# Antibody Fv variants against a Thermosynechococcus UPF0033 protein

The binder covers a helix and the neighbouring strands of a UPF0033 domain-containing protein from Thermosynechococcus. This surface mixes acidic, basic and hydrophobic side chains. Nothing here has been measured: both the structures and the outcomes are computer predictions.

Target sequence: METLDLRGTPCPLNFVRTKLRLQQLPPQQPLEVWLDAGEPIEQVPDSLRMAGYEVLRIEPRQDYFALQVQRPA

Starting Fv: VH: EVQLVESGGGVVQPGGSLRLSCAASGFLFSKHAMHWVRQAPGKGLEWVSVIQSAGGENYYADSVKGRFSISRDDSKNSLYLQMNSLRTEDTALYYCAKKNIRPVAGAKIVQLTIDVWGQGTTVTVSS VL: QSVLTQPPSASGTPGQRVTISCSGSSSNIGRDNLNWYQQLPGTAPKLLIYSNSNRPSGVPDRFSGSKSGTSASLAISGLQSEDEADYYCAAKGIRQPQVFGGGTKLTVL

Here is the predicted structure of the unmutated complex.
């Protein structure tokens, strides 16, 4: 599974970069995205859903969150 | 104590406008996305809109898109909903709401869930 | 029509077990977590169950949730008169951060 580290990247740039990477992947190929707590993890998953992407899971890490997201079929 | 208090509801004629407010306290308002959810009399809940905490796009349900505008003033811990071109089907109790992060028992995951609600403010659109 | 379908009403007598169903599709319940809200008369909704079967602190263990495929169920055991309320299932939908079921009015007889 490919990883995209967006810790330290502010909204909405973290969302834009996630979309751009997802558009380079096949449908239903998961991308793991690392997001800071606070604004990034509270906004990016919902923004991706509104854009039509699938949010698979959110895993808390010690000081960040790992988001798994994919393009739909 | 996290609290959300809505105000600004009232009676208006079709085609009229109203601005709803939601005063927030007990959390760092500027760091959270905020939602509006409505409930028509005797009916169920309908999500209306969300505003992001920084730099993101606002989103609207199709039923209100182009007529409603969500905004916030972080210096006043306040959420707003400007409602224009009101229709009778917009008659409802309007809640502001906030998601919280919730851990999932037995799994190494979390979920964001609408968890905090105000008591609502009533909008009646009637001729 | 609601994307999440619930029976419009349910009833039981004190002490009984009642279940409330919620039916959806592969685009909501089938791939996402399902929540339940309780709305007592004249009050705001309250989170009752999240992530299919998790109870927030303060929710009695006589409330339980489950999910299978594109369906979910809320069970209330040891029914009490104060359980008389409206109950809503909720999930995320395609291009919607929240979709609610039509609600079930529970009457305690």
């Amino acid at each position: 599974m490919e990883t995209l580290d967006l810790r330290g990247t502010p909204c909405p740039l973290n969302f834009v970069r996630t979309k751009l990477r997802l558009q380079q992947l096949p449908p239903q190929q998961p991308l793991e995205v690392w997001l800071d707590a606070g604004e990034p993890i509270e906004q990016v998953p919902d923004s991706l859903r509104m854009a039509g992407y699938e949010v698979l899971r959110i895993e808390p890490r010690q000081d960040y969150f790992a988001l798994q997201v994919q393009r739909p079929a | 104590e996290v609290q959300l208090v809505e105000s600004g509801g009232g009676v208006v004629q079709p085609g009229g406008s109203l601005r709803l407010s939601c005063a927030a306290s007990g959390f760092l308002f500027s760091k959270h996305a905020m939602h509006w959810v409505r409930q028509a009399p005797g009916k169920g809940l309908e999500w209306v809109s969300v505003i992001q905490s920084a730099g993101g796009e606002n989103y609207y349900a199709d039923s209100v898109k182009g007529r409603f505008s969500i905004s916030r003033d972080d210096s006043k811990n306040s959420l707003y909903l400007q409602m224009n071109s009101l229709r009778t089907e917009d008659t409802a109790l309007y809640y502001c709401a906030k998601k919280n992060i919730r851990p999932v028992a037995g799994a190494k995951i979390v979920q964001l869930t609408i968890d905090v609600w105000g008591q609502g403010t009533t909008v009646t659109v009637s001729s | 029509q609601s994307v999440l379908t619930q029976p419009p009403s349910a009833s039981g007598t004190p002490g009984q077990r009642v279940t409330i169903s919620c039916s959806g599709s592969s685009s909501n319940i089938g791939r996402d977590n399902l929540n339940w809200y309780q709305q007592l008369p004249g009050t705001a909704p309250k989170l009752l169950i999240y992530s299919n079967s998790n109870r927030p602190s303060g929710v009695p263990d006589r409330f339980s949730g489950s999910k299978s495929g594109t369906s979910a169920s809320l069970a209330i055991s040891g029914l009490q008169s104060e359980d008389e309320a409206d109950y809503y299932c909720a999930a995320k939908g395609i291009r919607q951060p929240q979709v609610f079921g039509g609600g079930t009015k529970l009457t305690v007889l």

Numbering runs sequentially along each chain. Binder residues are labelled heavy or light, and unlabelled residues belong to the target. The helix presents E39, E42, Q43, D46, S47, R49 and M50, while the strands contribute E54 through P60, along with F65. Each variant is built on the running best and compared with it.

## Heavy A54I

Heavy A54I leaves predicted stability essentially unchanged and is not kept. This CDR-H2 alanine only grazes C11, E39 and Q43. Isoleucine also brushes P12 but settles against nothing, so its extra bulk probably buries little surface. Elsewhere, the salt bridge between heavy K108 and E59 disappears.

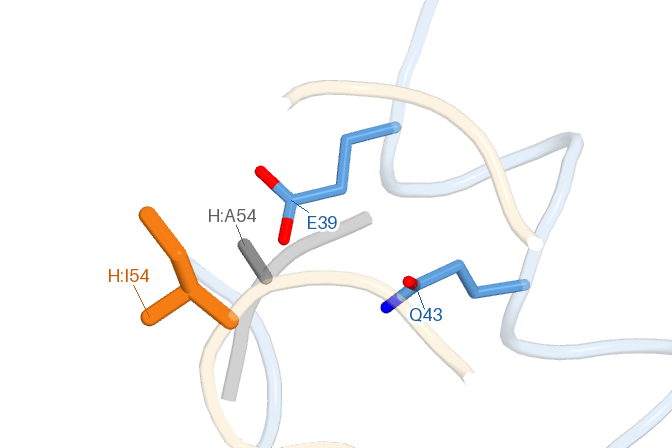
Heavy A54I beside E39 and Q43, with the old side chain in gray, the new one in orange and target residues in blue. Dashes in these pictures mark polar contacts in a single prediction; a bond that most other predictions lack is treated as absent in the text.

## Heavy K99D and light P97N

Together, heavy K99D and light P97N give a large predicted loss and are discarded. Heavy K99 in CDR-H3 forms a salt bridge with D46, and light P97 in CDR-L3 rests on M50. The variant cannot be placed reliably on the target, so its contacts are unknown. An acid facing D46 and a polar group facing M50 are both plausible causes.

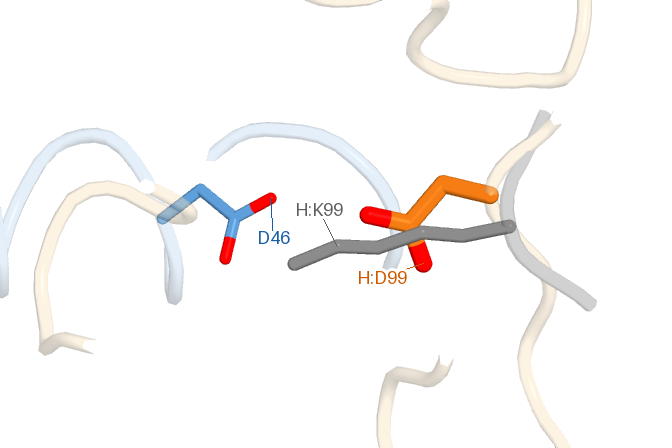
Heavy K99D near D46, overlaid on the pose of the running best.

## Light I29S and K92Q

Light I29S with light K92Q is predicted to stabilize the complex, and the pair becomes the running best. Light K92 in CDR-L3 lies against R49, putting positive charges side by side. Glutamine preserves the packing without the charge, while neither residue at light 29 in CDR-L1 holds a steady contact.

Relief of repulsion is the likely explanation, although the mutations are not tested apart. The gain comes even as heavy K99 moves close to R49 and light R31 loses its salt bridge with E54.

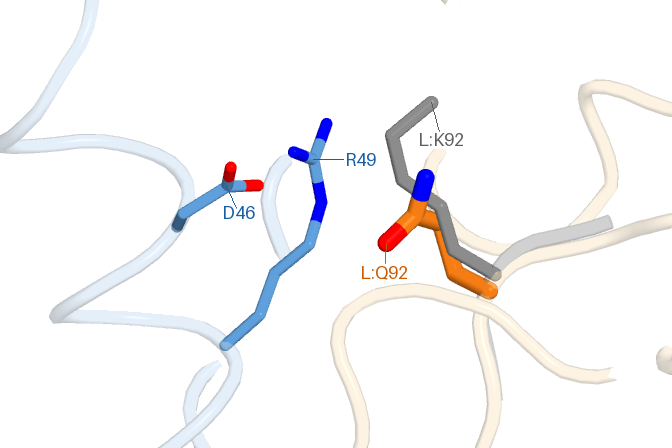
Light K92Q with target residues D46 and R49.

## Heavy L112T

Heavy L112T is predicted to destabilize the complex and is dropped. The CDR-H3 leucine packs against E42, whereas threonine merely skims D46 and R49. Heavy K31 also stops packing on E39. Glutamate has a nonpolar stem, and the shorter, more polar threonine probably cannot cover it as leucine does.

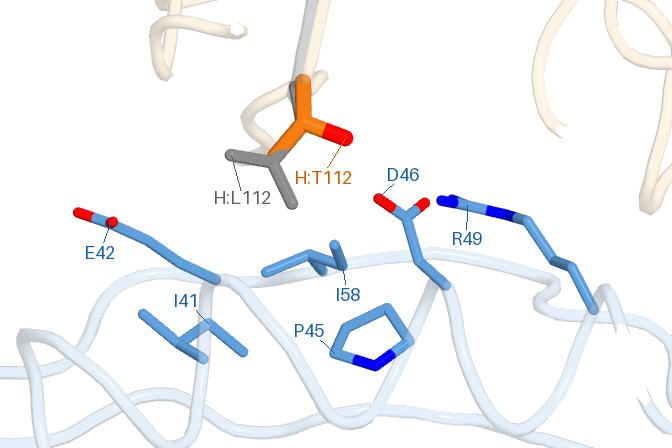
Heavy L112T among I41, E42, P45, D46, R49 and I58.

## Heavy Q52H and K108Y

Predicted stability holds level with heavy Q52H and heavy K108Y, so the running best stands. Heavy Q52 in CDR-H2 packs on Q43 and hydrogen bonds to S47, and histidine retains only the packing. In CDR-H3, lysine's packing on E59 gives way to glancing tyrosine contacts from R57 to P60. Either those lost interactions matter little or the mutations offset each other.

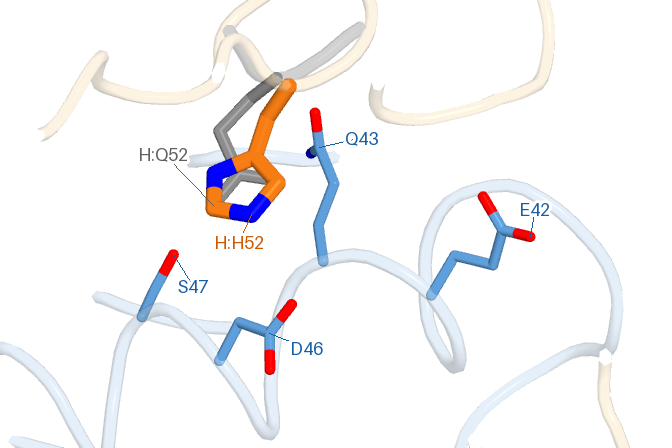
Heavy Q52H alongside E42, Q43, D46 and S47.

## Heavy Q52K

On its own, heavy Q52K brings a predicted loss and is not adopted. Lysine stays against Q43 but gives up the hydrogen bond to S47 and forms no salt bridge with nearby D46. Heavy K99 moves away from R49. The histidine variant lacks the same hydrogen bond without a net penalty, so the cost here may come from placing an unpaired charge in the interface.

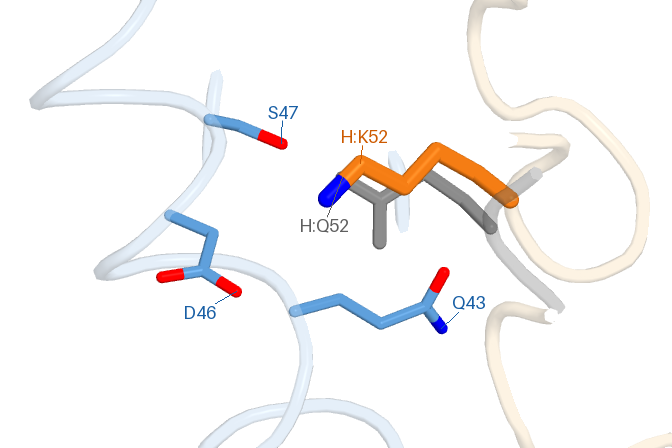
Heavy Q52K next to Q43, D46 and S47.

## Heavy I109W, light R95Y and P97H

Combining heavy I109W, light R95Y and light P97H is predicted to destabilize the complex severely, and none is retained. In the running best, heavy I109 lies on R57 and I58, light R95 hydrogen bonds to the backbone of M50 and A51, and light P97 contacts M50. No dependable pose emerges for the variant. The new rings may crowd both CDR3 loops, but no individual mutation can be blamed.

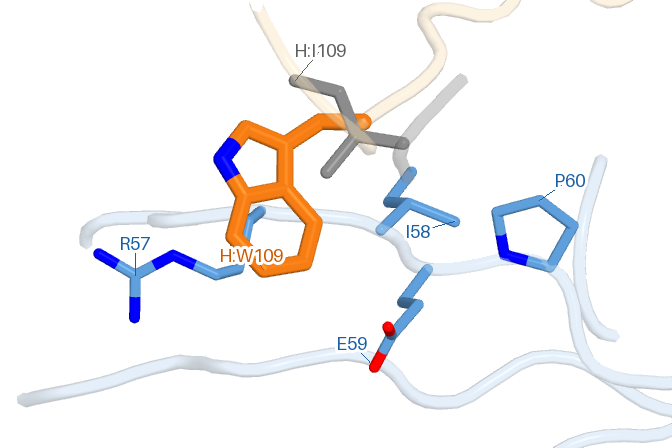
Heavy I109W by the target stretch from R57 to P60.

## Heavy Q52Y

Heavy Q52Y yields a large predicted gain and becomes the running best. Where glutamine reaches Q43 and S47, tyrosine packs across E42, Q43 and D46 and hydrogen bonds to D46. Heavy A33 now packs on E42 and heavy I101 on F65, while heavy S53 loses its hydrogen bonds to Q43 and heavy K31 its packing on E39.

This mutation stands alone, so the gain is its own. Tyrosine probably suits the site because its broad ring covers successive helical turns while its hydroxyl can donate a hydrogen bond to a carboxylate.

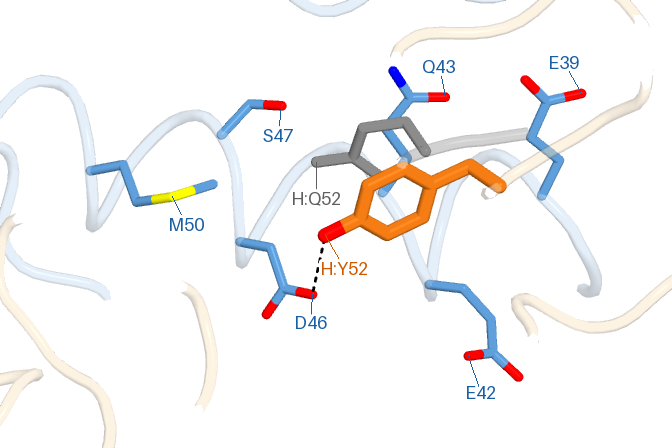
Heavy Q52Y with E39, E42, Q43, D46, S47 and M50.

## Heavy Y59L, V110F and light G30F

A large predicted loss follows from heavy Y59L, heavy V110F and light G30F, which are set aside. Leucine at heavy 59 still meets M50. Phenylalanine at heavy 110 keeps the backbone hydrogen bond with I58 and the contact with P60, but loses valine's packing on I58 and F65, suggesting that the ring is too big for this spot.

Light G30F removes a backbone hydrogen bond to R49, and heavy A33 and heavy Y52 stop packing on E42. Light R31 regains its salt bridge with E54, evidently without compensating.

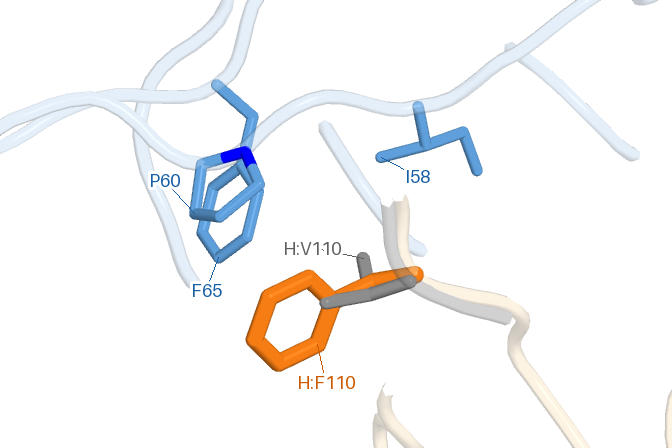
Heavy V110F beside I58, P60 and F65.

## Heavy Y52D and Y59P

The pair heavy Y52D and heavy Y59P is predicted to destabilize the complex sharply and is discarded. Aspartate gives up tyrosine's coverage of the helix and its hydrogen bond to D46, and instead sits against the similarly charged E39. Proline loses the packing on M50 and may distort the CDR-H2 backbone. Heavy H32 replaces heavy A33 against E42. Either mutation could account for much of the loss.

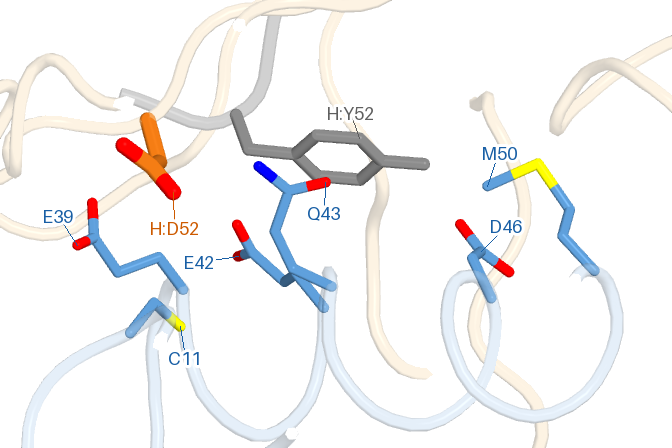
Heavy Y52D with C11, E39, E42, Q43, D46 and M50.

## Heavy E57I, I109E and light Q92D

Heavy E57I, heavy I109E and light Q92D produce a predicted gain, and all three join the running best. Heavy E109 stops packing on I58 but stays on R57 and forms a salt bridge with it. Light D92 likewise adds a salt bridge to its packing on R49, though it lies near D46. Heavy 57 stays peripheral, with isoleucine brushing P12 as well as Q43.

Heavy Y52 extends onto E39, heavy Y59 hydrogen bonds to S47, and the heavy K108 backbone bonds to R57. Heavy H32 loses its hydrogen bond to E42. Pairing acids with the target's arginines is a plausible source of the gain, but the individual contributions are unresolved.

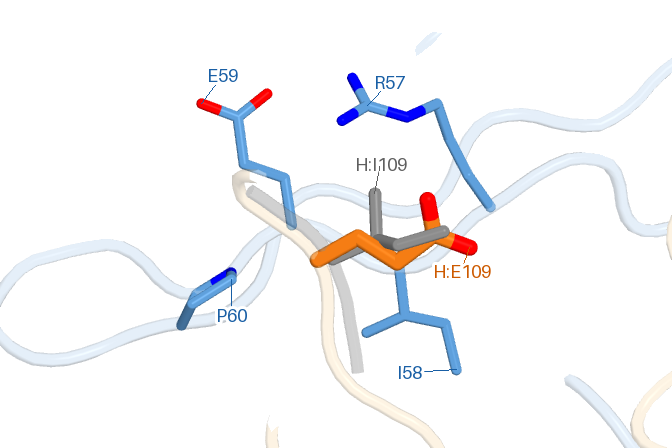
Heavy I109E with R57, I58, E59 and P60.

## Light Q96F and P97D

Light Q96F with light P97D incurs a large predicted loss and is not carried forward. Phenylalanine turns a faint contact with M50 into real packing, but aspartate abandons proline's seat on D46 and M50. Light D92 also stops packing on R49, and light S29 loses a hydrogen bond to E54. Repulsion from D46 or the loss of proline's rigidity may reshape CDR-L3.

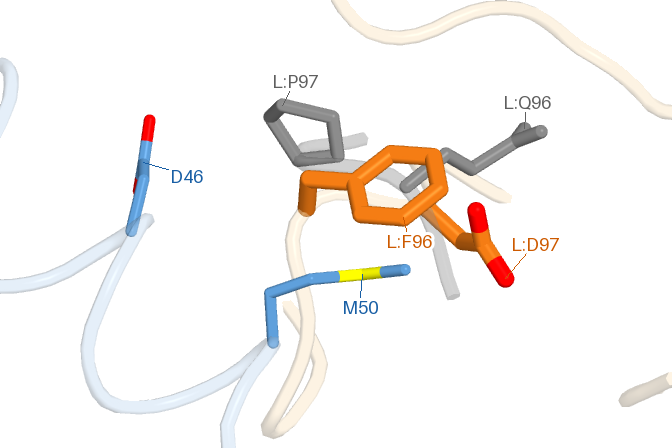
Light Q96F and P97D near D46 and M50.

## Light I94R

Light I94R makes no appreciable predicted difference, and isoleucine stays. Both side chains only skirt R49 and M50, with arginine also brushing G52. This CDR-L3 position appears too loosely engaged for its charge to matter much.

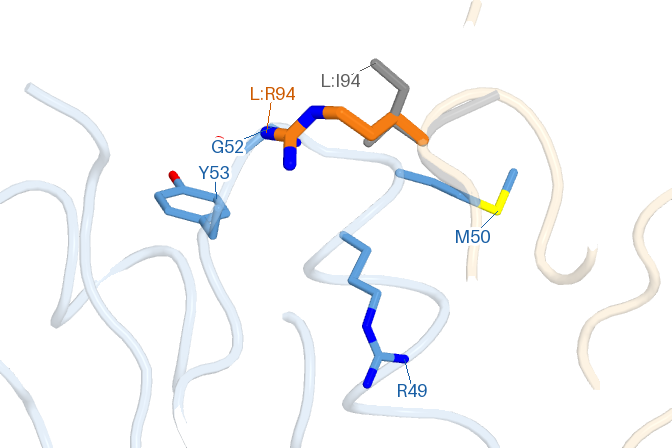
Light I94R by R49, M50, G52 and Y53.

## Light R31K and D92E

With light R31K and light D92E, the prediction shows neither gain nor loss, leaving the running best in place. Lysine keeps the packing on L56 but loses the backbone hydrogen bond with V55. Glutamate preserves the packing and salt bridge with R49 and avoids close approach to D46. At E54, packing by light N28 replaces the hydrogen bond from light S29. Both mutations conserve charge, and these small trades seem to cancel.

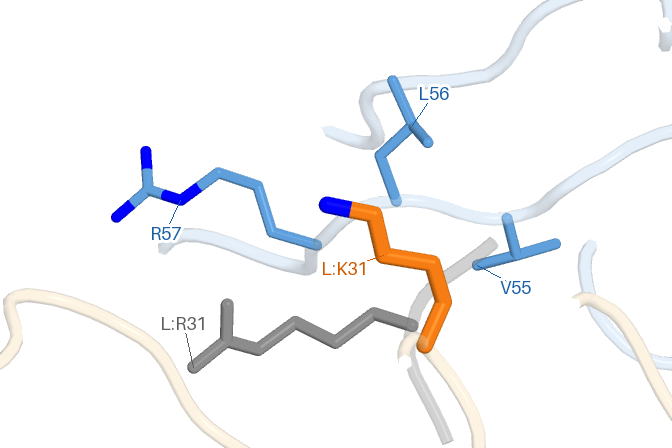
Light R31K alongside V55, L56 and R57.

## Light S29G and P97Y

Light S29G and light P97Y are predicted to destabilize the complex, so neither is kept. Glycine removes serine's hydrogen bonds to E54 and Q70. Tyrosine maintains the packing on D46 and M50 and adds a hydrogen bond to D46.

Across the interface, heavy A33 and heavy Y52 lose their packing on E42, and heavy K99 approaches R49, although heavy H32 and heavy S53 gain hydrogen bonds. The larger ring may displace the heavy chain, or the missing serine may be responsible.

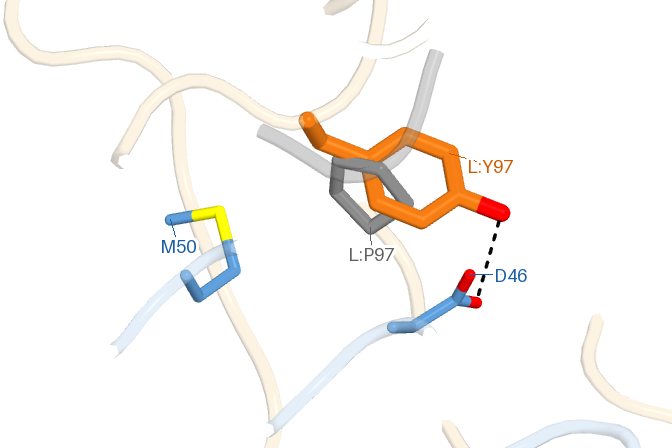
Light P97Y with D46 and M50.

## Heavy Y52F and Y59R

The outcome of heavy Y52F with heavy Y59R is a predicted loss, and both tyrosines stay. Phenylalanine still covers E39, E42 and Q43 but no longer packs on or hydrogen bonds to D46. Arginine keeps the contact with M50 but not the hydrogen bond to S47. Light P97 also leaves D46, and light S29 loses its bond to E54. The tyrosine hydroxyls probably help position the loop, though this pair cannot show which matters more.

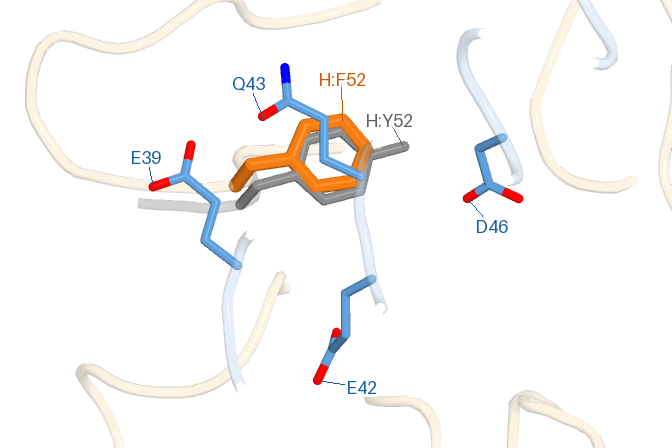
Heavy Y52F against E39, E42, Q43 and D46.

## Overall best design

The overall best carries heavy Q52Y, E57I and I109E with light I29S and K92D, the last reached through glutamine. It shows a large predicted gain over the start, and its interface is modelled with confidence.

Final Fv: VH: EVQLVESGGGVVQPGGSLRLSCAASGFLFSKHAMHWVRQAPGKGLEWVSVIYSAGGINYYADSVKGRFSISRDDSKNSLYLQMNSLRTEDTALYYCAKKNIRPVAGAKEVQLTIDVWGQGTTVTVSS VL: QSVLTQPPSASGTPGQRVTISCSGSSSNSGRDNLNWYQQLPGTAPKLLIYSNSNRPSGVPDRFSGSKSGTSASLAISGLQSEDEADYYCAADGIRQPQVFGGGTKLTVL

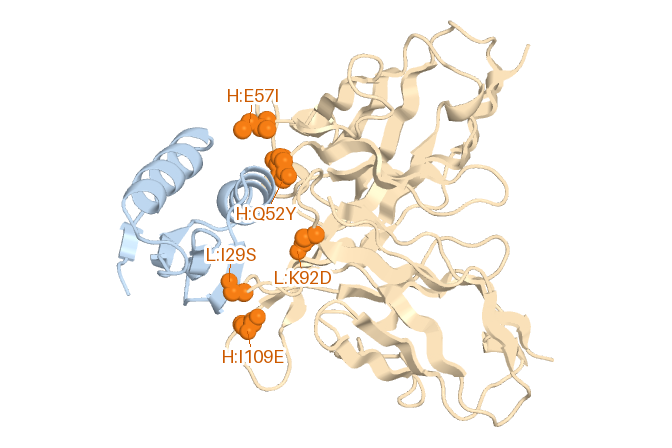
The whole final complex, with the target in pale blue, the binder in pale orange and side chains that differ from the start as orange spheres.

## What this target wants from a binder

On the helix, the predictions favor tyrosine at heavy 52, lying across the acidic face and hydrogen bonding to D46, and leucine at heavy 112 against E42. These preferences rest on single mutations. Combined mutations also support keeping heavy Y59 and light P97 around M50.

Along the strands, the predictions favor a compact hydrophobic residue at heavy 110, where valine pairs with the I58 backbone and fits against I58, P60 and F65. Light S29 provides hydrogen bonds to E54 and Q70. The best design also matches charges locally, with acids at heavy 109 and light 92 facing R57 and R49, and heavy K108 facing E59.

The predictions argue against lysine at heavy 52 and threonine at heavy 112. Less directly, they disfavor a positive charge at light 92, acids at heavy 52, heavy 99 or light 97, and bulky rings at heavy 109 or 110. The substitutions tried at the peripheral positions heavy 54 and light 94 offer no predicted benefit.